# Designing a nanobody against a YceI-like protein

How can a binder grip a surface that mixes acidic side chains with threonines, glycines and small hydrophobic patches? Covering a carboxylate costs it water, so the binder must supply polar partners while still fitting closely. This site lies on a lipid/polyisoprenoid-binding YceI-like domain-containing protein from a Gammaproteobacteria bacterium.

Target sequence: MSNKFGYPFLHVTGDVQVKPGKGILRRVVLNGLTTAGDLTLYDSLTETGTVIAVLHLDPTTSISVQPISFKYDARFATGLYAGFDGTLVADLTFMYE

Starting nanobody: QVQLAESGGGLVQAGGSLRLSCAASGRTDTTASEGWFRQAPGKERDFVAGIRVGLGTPYYADSVKGRFTITRDNYKNTLYLQMDSLKPEDTAVYYCKGGFPNPGKFYPYLVWGQGTLVTVSS

Structure prediction before any mutation:
């Protein structure tokens, strides 16, 4: 089994603990965006604590219909948690280690 | 801390109407990103409707468009979901979720309500 050609991934459409414990957030791929909203990425097991990033996602922006990739290459110590705000409807893929 | 409480769920016959409320309490500005989600037994939680302060434009899932109306009373800090022409497929636990200003931060404080059950019988 080879793991040198890709990273573990998680398909995400709502609030989720992506990974417990320490790791590396490689990238987040936006596969589709139905409604505007904010995605908050936490170094945490839950929807609180240290924030890695906030992505302000808006489908009314004149952007390509192809998936958009957000490269982070950032360590997290406690865990990786994805939080959707009250309006965000998005289809994402998280790639991490 | 902001807390959200849903109310207005219950049993209704198909074709009927219900109005859900989501009251926000605690220290808050009224600037928010708020929405309704629902979870039917054995299914994932799905988006129903949402509204962002500033844009004012409501968003609706295709399955409820034309039947449900989201509104907000900024004076009462309360989000409403008017549900008309209800179908058995609308049976679910309905949750509100908000993203509120987080003092001194560039990211929102995210909060879920506890949920309110809506049952639509034929």
């Amino acid at each position: 089994m080879s793991n040198k050609f890709g990273y573990p991934f998680l398909h995400v459409t709502g609030d989720v603990q992506v990974k417990p414990g320490k790791g590396i957030l490689r990238r987040v791929v936006l596969n589709g965006l139905t409604t505007a909203g904010d995605l908050t990425l936490y170094d945490s097991l839950t929807e609180t604590g240290t924030v890695i990033a906030v992505l302000h996602l808006d489908p009314t922006t004149s952007i390509s219909v192809q998936p958009i990739s957000f490269k982070y290459d950032a360590r997290f110590a406690t865990g990786l948690y994805a939080g959707f705000d009250g309006t965000l409807v998005a289809d994402l893929t998280f790639m991490y280690e | 801390q902001v807390q959200l409480a849903e109310s207005g769920g219950g049993l209704v016959q198909a074709g009927g109407s219900l109005r859900l409320s989501c009251a926000a309490s605690g220290r808050t500005d009224t600037t928010a990103s708020e929405g309704w989600f629902r979870q039917a037994p054995g299914k994932e939680r799905d988006f129903v409707a949402g509204i962002r302060v500033g844009l004012g434009t409501p968003y609706y899932a295709d399955s409820v468009k034309g039947r449900f109306t989201i509104t907000r009373d900024n004076y009462k800090n309360t989000l409403y979901l008017q549900m008309d022409s209800l179908k058995p497929e609308d049976t679910a636990v309905y949750y509100c979720k908000g993203g509120f200003p987080n003092p001194g931060k560039f990211y929102p404080y995210l909060v879920w309500g506890q949920g309110t059950l809506v049952t639509v019988s034929s």

All structures and outcomes here are computed predictions, untested by experiment. Numbering runs sequentially along each chain, without an antibody scheme, and CDR1 to CDR3 are the nanobody's binding loops. Every substitution is in the nanobody, and each variant is built from and compared with the best design so far.

## Variant 1

Would proline 101 to valine with proline 108 to arginine be expected to raise or lower binding?

Result: Neither; predicted binding is about the same, and the starting design stays. In CDR3, Pro108 only grazes the target, whereas Arg108 forms a salt bridge with target Asp38, packs against Thr40 and Val54, and makes a backbone hydrogen bond to Tyr42. Position 101 makes no lasting contact either way. Meanwhile, binder Lys97 loses its salt bridge to target Glu47, and binder Tyr107 leaves target Val51 and Val54. Gains and losses may cancel.

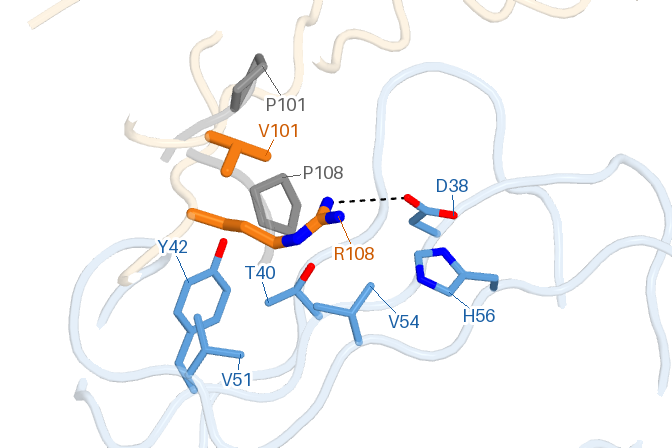
Proline 108 to arginine and proline 101 to valine near target Asp38, Thr40 and Tyr42, with old side chains gray, new ones orange and target residues blue. Each close-up shows one of several predicted models, with close polar atoms joined by dashes; the description keeps to bonds found in a majority of the models.

## Variant 2

Do serine 33 to glutamine and glutamate 34 to aspartate weaken the modelled hold?

Result: Yes, it weakens. In CDR1, Ser33 hydrogen-bonds to target Asp85 and rests against Thr87, while Glu34 scarcely reaches Gly86 and Thr87. The variant has no reliable placement on the target, so its contacts are unknown. Glutamine may be too long to replace serine's close hydrogen bond.

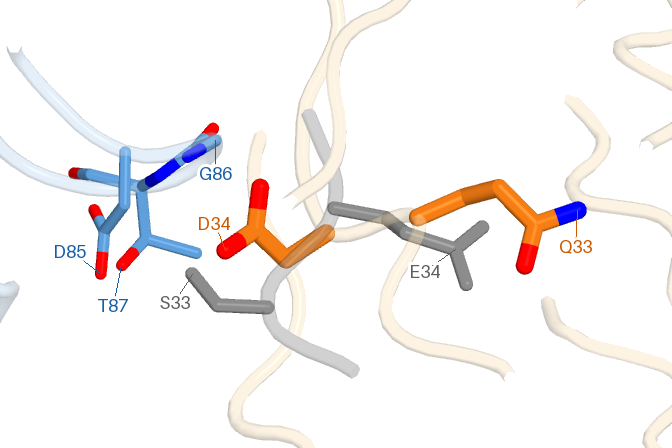
Serine 33 to glutamine and glutamate 34 to aspartate, overlaid on the earlier pose beside target Asp85, Gly86 and Thr87.

## Variant 3

In what direction, if any, would tyrosine 107 to threonine with leucine 110 to asparagine move predicted binding?

Result: Downward. In CDR3, Tyr107 lies against target Val51 and Val54, and Leu110 against Glu47, Gly83 and Asp85. No dependable pose emerges. Threonine may be too short to cover the valines, though the pairing prevents assigning blame.

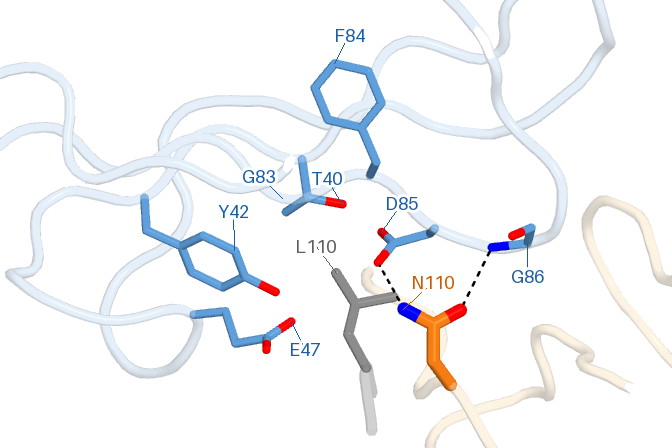
Leucine 110 to asparagine near target Glu47, Phe84 and Asp85.

## Variant 4

Should isoleucine 51 to leucine with lysine 97 to asparagine raise or lower predicted binding?

Result: Lower it, most likely. Ile51 in CDR2 only brushes target Thr87. Lys97 in CDR3 forms salt bridges with target Asp15 and Glu47, hydrogen-bonds to the Phe84 backbone and packs against Gly86. Asparagine lacks its charge and reach, which may be why the variant finds no clear placement.

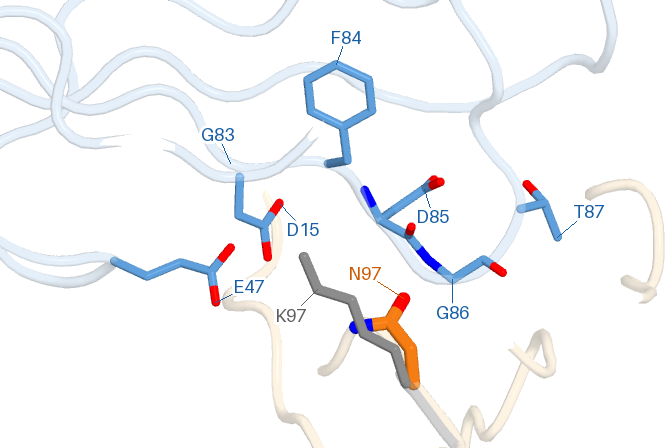
Lysine 97 to asparagine, overlaid on the earlier pose near target Asp15, Glu47 and Phe84.

## Variant 5

Do tyrosine 107 to asparagine and leucine 110 to asparagine reduce the expected grip?

Result: Yes, the modelled grip is reduced and the pose is uncertain. As in variant 3, the ring covering target Val51 and Val54 is removed along with the leucine beside Glu47. A small amide is plausibly a poor partner for valines, but the two effects remain entangled.

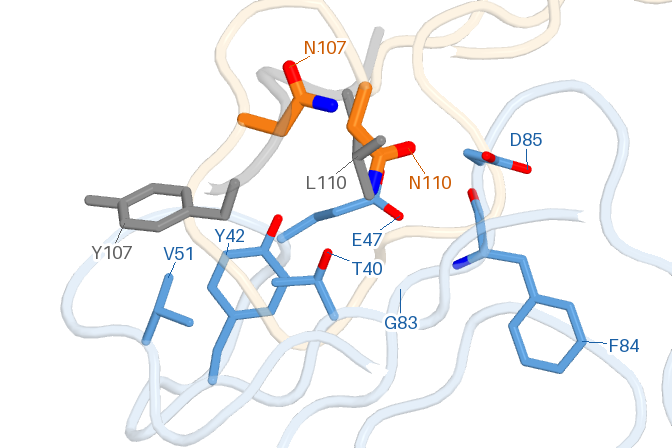
Tyrosine 107 and leucine 110, each to asparagine, overlaid on the earlier pose near target Glu47, Val51 and Asp85.

## Variant 6

Which way, if any, would lysine 97 to aspartate with leucine 110 to alanine shift computed binding?

Result: Downward, with no trustworthy pose. Aspartate puts a negative charge where lysine pairs with target Asp15 and Glu47, so repulsion is likely. Alanine also offers less surface than leucine to target Gly83 and Asp85.

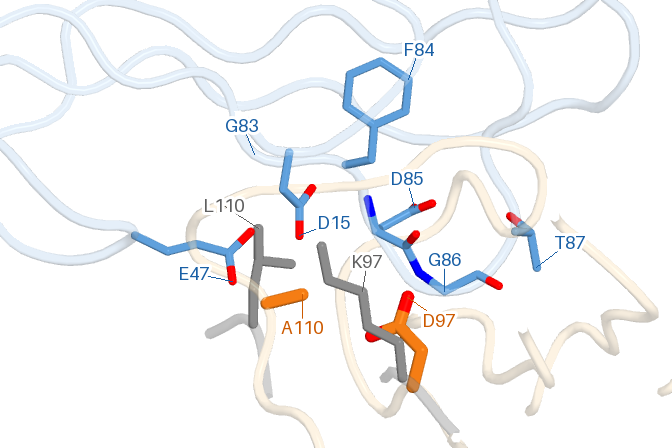
Lysine 97 to aspartate and leucine 110 to alanine, overlaid on the earlier pose near target Asp15, Glu47 and Asp85.

## Variant 7

Would serine 33 to threonine with glycine 35 to valine be expected to strengthen or weaken binding?

Result: Weaken it, most likely. Gly35 in CDR1 makes a backbone-to-backbone hydrogen bond with target Gly86, close to where binder Ser33 meets target Asp85. Both replacements add branched bulk that could crowd this close approach, and no convincing pose results.

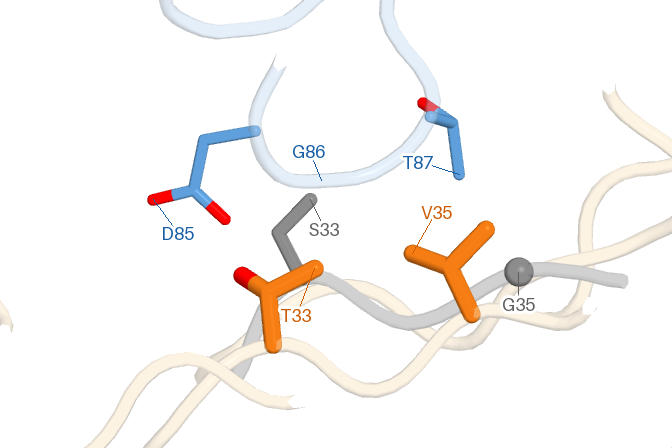
Serine 33 to threonine and glycine 35 to valine beside target Asp85, Gly86 and Thr87.

## Variant 8

Do serine 33 to threonine and arginine 52 to phenylalanine loosen the predicted hold?

Result: Yes, it loosens, and the placement is unresolved. Arg52 in CDR2 forms salt bridges with target Asp38 and Asp85, hydrogen-bonds to Thr87 and packs against Ala36. Phenylalanine could pack but cannot replace those polar bonds. Thr33 may contribute too.

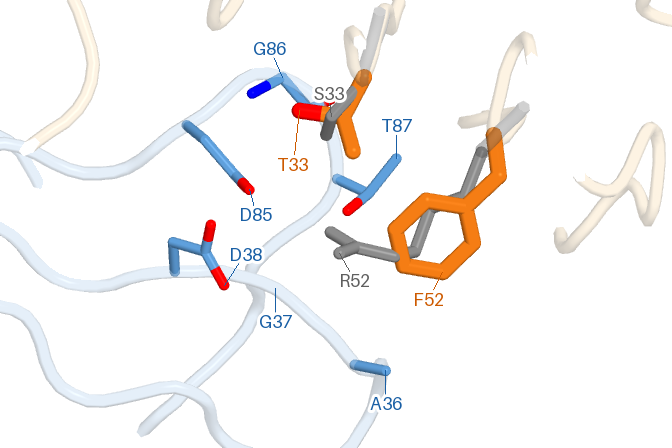
Arginine 52 to phenylalanine and serine 33 to threonine, overlaid on the earlier pose near target Asp38, Asp85 and Thr87.

## Variant 9

Where would arginine 52 to alanine with lysine 97 to methionine take predicted binding?

Result: Downward, without a credible pose. Methionine approximates lysine's shape but is uncharged, and alanine removes nearly all of arginine's side chain. Target Asp15, Asp38, Glu47 and Asp85 all lose their positive partners, a likely cause.

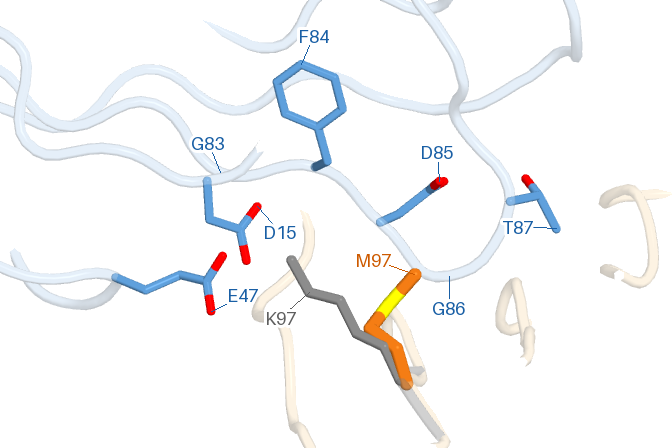
Lysine 97 to methionine, overlaid on the earlier pose near target Asp15, Glu47 and Phe84.

## Variant 10

Are glutamate 34 to tyrosine and proline 108 to leucine expected to raise or lower binding?

Result: Lower it, most likely, and the pose is uncertain. Glu34 makes only glancing contact with target Gly86 and Thr87, as does Pro108 around target Asp38 and Val54. These slight contacts do not explain the decline.

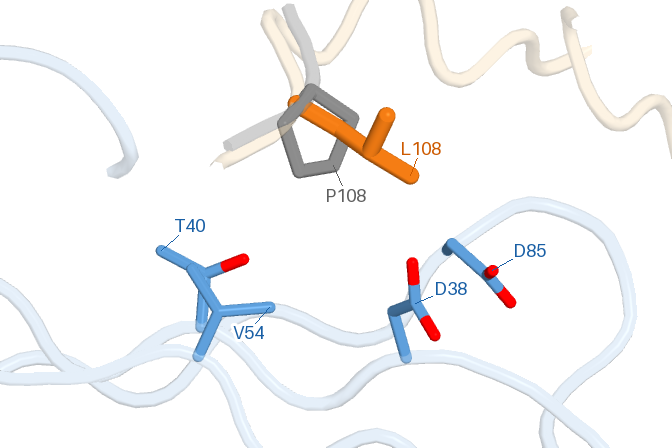
Proline 108 to leucine near target Asp38, Thr40 and Val54.

## Variant 11

Do tyrosine 59 to glutamate and leucine 110 to tyrosine reduce the modelled hold?

Result: Yes, it is reduced, with no secure placement. Tyr59 in CDR2 packs against target Thr35, and glutamate swaps that ring for a negative charge near an acidic site. Tyrosine may also be too bulky for leucine's place beside target Glu47 and Asp85.

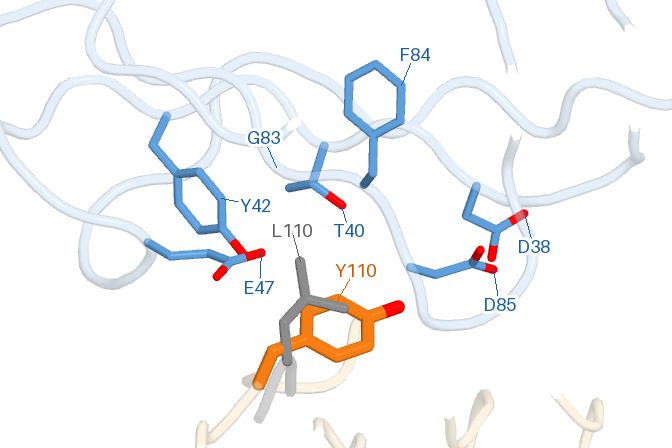
Leucine 110 to tyrosine near target Tyr42, Glu47 and Asp85.

## Variant 12

In what direction, if any, would lysine 97 to threonine with leucine 110 to glycine move expected binding?

Result: Downward. Threonine cannot reproduce lysine's salt bridges, and glycine leaves no side chain where leucine meets target Gly83 and Asp85. Both residues touch target Glu47, so stripping this patch may explain the lack of a reliable pose.

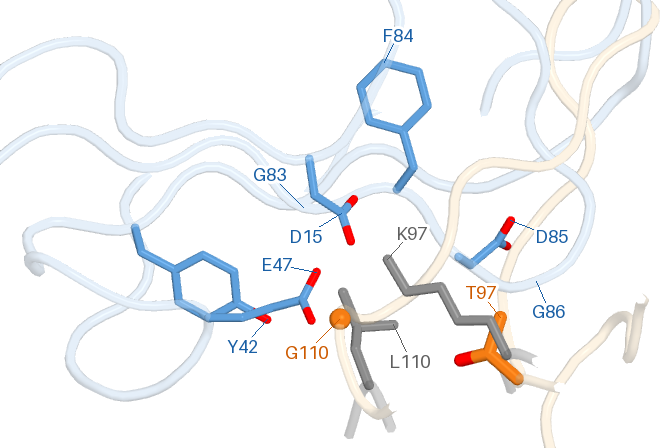
Lysine 97 to threonine and leucine 110 to glycine, overlaid on the earlier pose near target Asp15, Glu47 and Asp85.

## Variant 13

Would lysine 97 to glutamine with proline 108 to tyrosine raise or lower computed binding?

Result: Lower it, most likely, and no pose is well supported. Glutamine can donate hydrogen bonds but offers target Asp15 and Glu47 no countercharge. The effect of a ring replacing the lightly engaged Pro108 cannot be separated out.

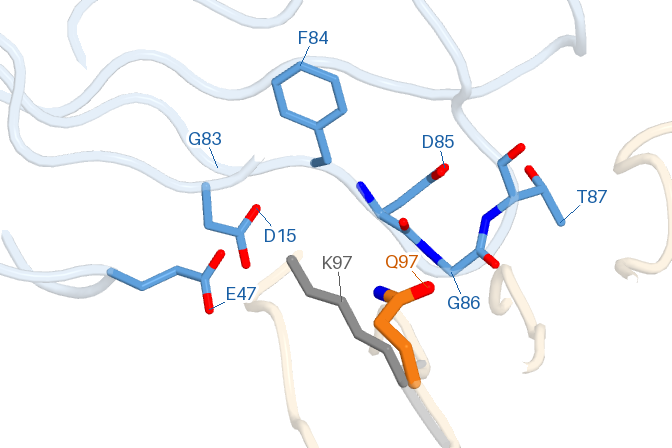
Lysine 97 to glutamine, overlaid on the earlier pose near target Asp15, Glu47 and Phe84.

## Variant 14

Do serine 33 to glycine and leucine 110 to arginine weaken the predicted grip?

Result: Yes, it weakens, leaving the placement in doubt. Glycine removes the hydroxyl that bonds to target Asp85. Arginine's charge would seem to suit target Glu47 and Asp85, but it may be too long for leucine's space.

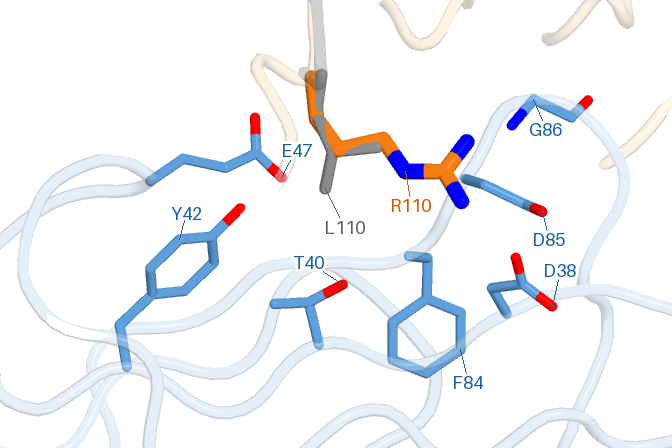
Leucine 110 to arginine, overlaid on the earlier pose near target Asp38, Glu47 and Asp85.

## Variant 15

Which way, if any, would glycine 50 to histidine with lysine 97 to asparagine move modelled binding?

Result: Downward, again without a dependable pose. Gly50 in CDR2 just grazes target Thr87, and histidine could crowd that spot. As in variant 4, Asn97 cannot form the salt bridges to target Asp15 and Glu47, making the lysine's loss a common suspect.

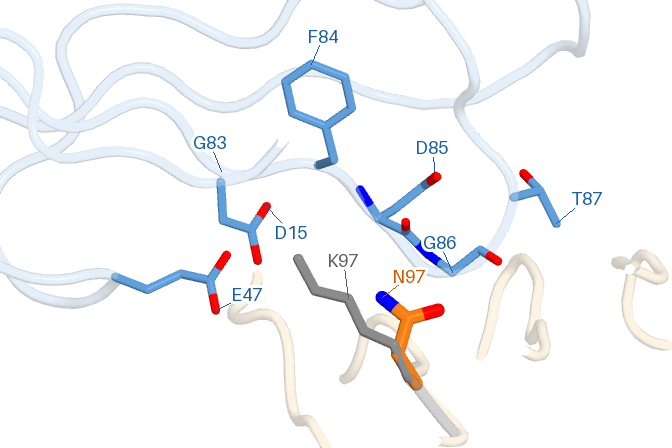
Lysine 97 to asparagine, overlaid on the earlier pose near target Asp15, Glu47 and Gly86.

## Variant 16

Would valine 53 to isoleucine with proline 58 to isoleucine be expected to raise or lower binding?

Result: Raise it, most likely by a large margin, and both substitutions are carried forward. Neither CDR2 position keeps steady contact with the target, before or after. Elsewhere, binder Tyr59 gains a hydrogen bond to the target's Ala36 backbone, binder Phe106 packs against target Val54, and binder Phe47 leaves target Thr87. The effect is probably indirect, perhaps a reshaping of CDR2 that positions Tyr59 better. Neither substitution can be credited alone.

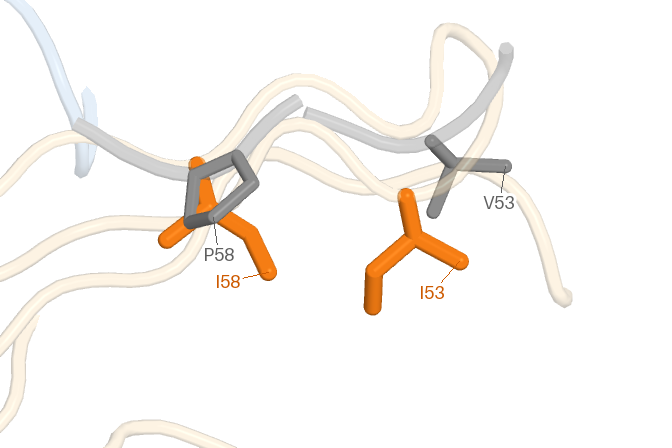
Valine 53 to isoleucine and proline 58 to isoleucine, with no target residue close enough to draw.

## Variant 17

Do arginine 52 to tyrosine and proline 108 to serine reduce the predicted hold?

Result: Yes, greatly, and no reliable pose remains. In the best design so far, Arg52 pairs with target Asp85, hydrogen-bonds to Thr87 and packs against Ala36. Tyrosine can hydrogen-bond but lacks the charge. Since Pro108 hardly engages the target, losing the arginine is the likelier cause.

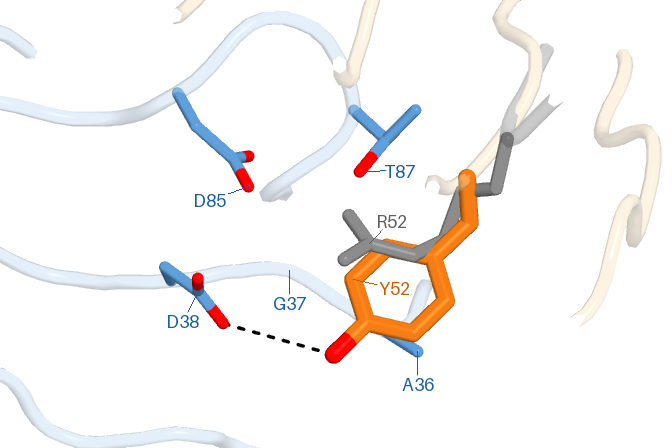
Arginine 52 to tyrosine near target Asp38, Asp85 and Thr87.

## Variant 18

In what direction, if any, would glutamate 34 to methionine with leucine 110 to asparagine move predicted binding?

Result: Upward, and both substitutions are kept. Where Leu110 only packs, Asn110 hydrogen-bonds to target Glu47 and the Phe84 backbone while still touching Asp85. A compact amide plausibly suits this polar patch. Met34 grazes target Gly86 and Thr87 as glutamate does, but removing a negative charge may also help. Some packing shifts too, with binder Phe37 leaving target Gly86 and binder Lys97 settling against it.

Asn110 also appears in variants 3 and 5, so their declines may stem from losing Tyr107, although they also lack the substitutions at 34, 53 and 58.

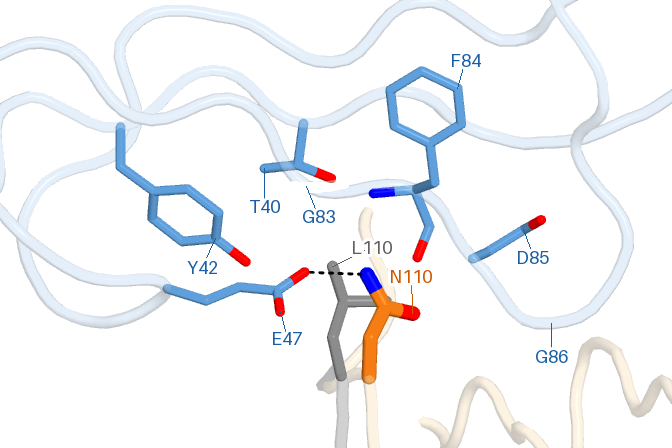
Leucine 110 to asparagine near target Glu47, Phe84 and Asp85.

## The final design

Variant 18 is the best overall, carrying glutamate 34 to methionine, valine 53 to isoleucine, proline 58 to isoleucine and leucine 110 to asparagine. It is predicted to bind far better than the starting nanobody, with moderate confidence in the modelled interface.

Final nanobody: QVQLAESGGGLVQAGGSLRLSCAASGRTDTTASMGWFRQAPGKERDFVAGIRIGLGTIYYADSVKGRFTITRDNYKNTLYLQMDSLKPEDTAVYYCKGGFPNPGKFYPYNVWGQGTLVTVSS

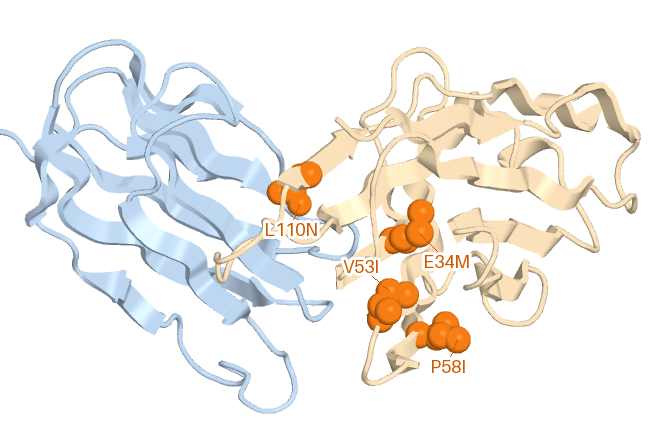
The whole final complex, with the target pale blue, the binder pale orange and side chains that differ from the start as orange spheres.

## What this target wants

Because substitutions come in pairs, preferences at single positions are inferences. The predictions favor long, positive side chains at two binder positions: Arg52 for target Asp38 and Asp85, and Lys97 for target Asp15 and the Phe84 backbone. Every variant replacing either fares worse.

They also favor small residues, Ser33 and Gly35, against the target loop around Gly86. Aromatic rings supply packing, with binder Tyr107 on target Val51 and Val54, Tyr59 on Thr35 and Ala36, and framework Phe47 on Thr35 and Val89. Framework Trp112 hydrogen-bonds to target Asp15. At binder position 110, leucine serves, but the best design has a compact hydrogen-bond donor, together with Met34 and the supporting pair Ile53 and Ile58.

The predictions argue against removing either positive anchor, adding negative charge near the target's carboxylates, crowding positions 33 and 35, or shrinking Tyr107.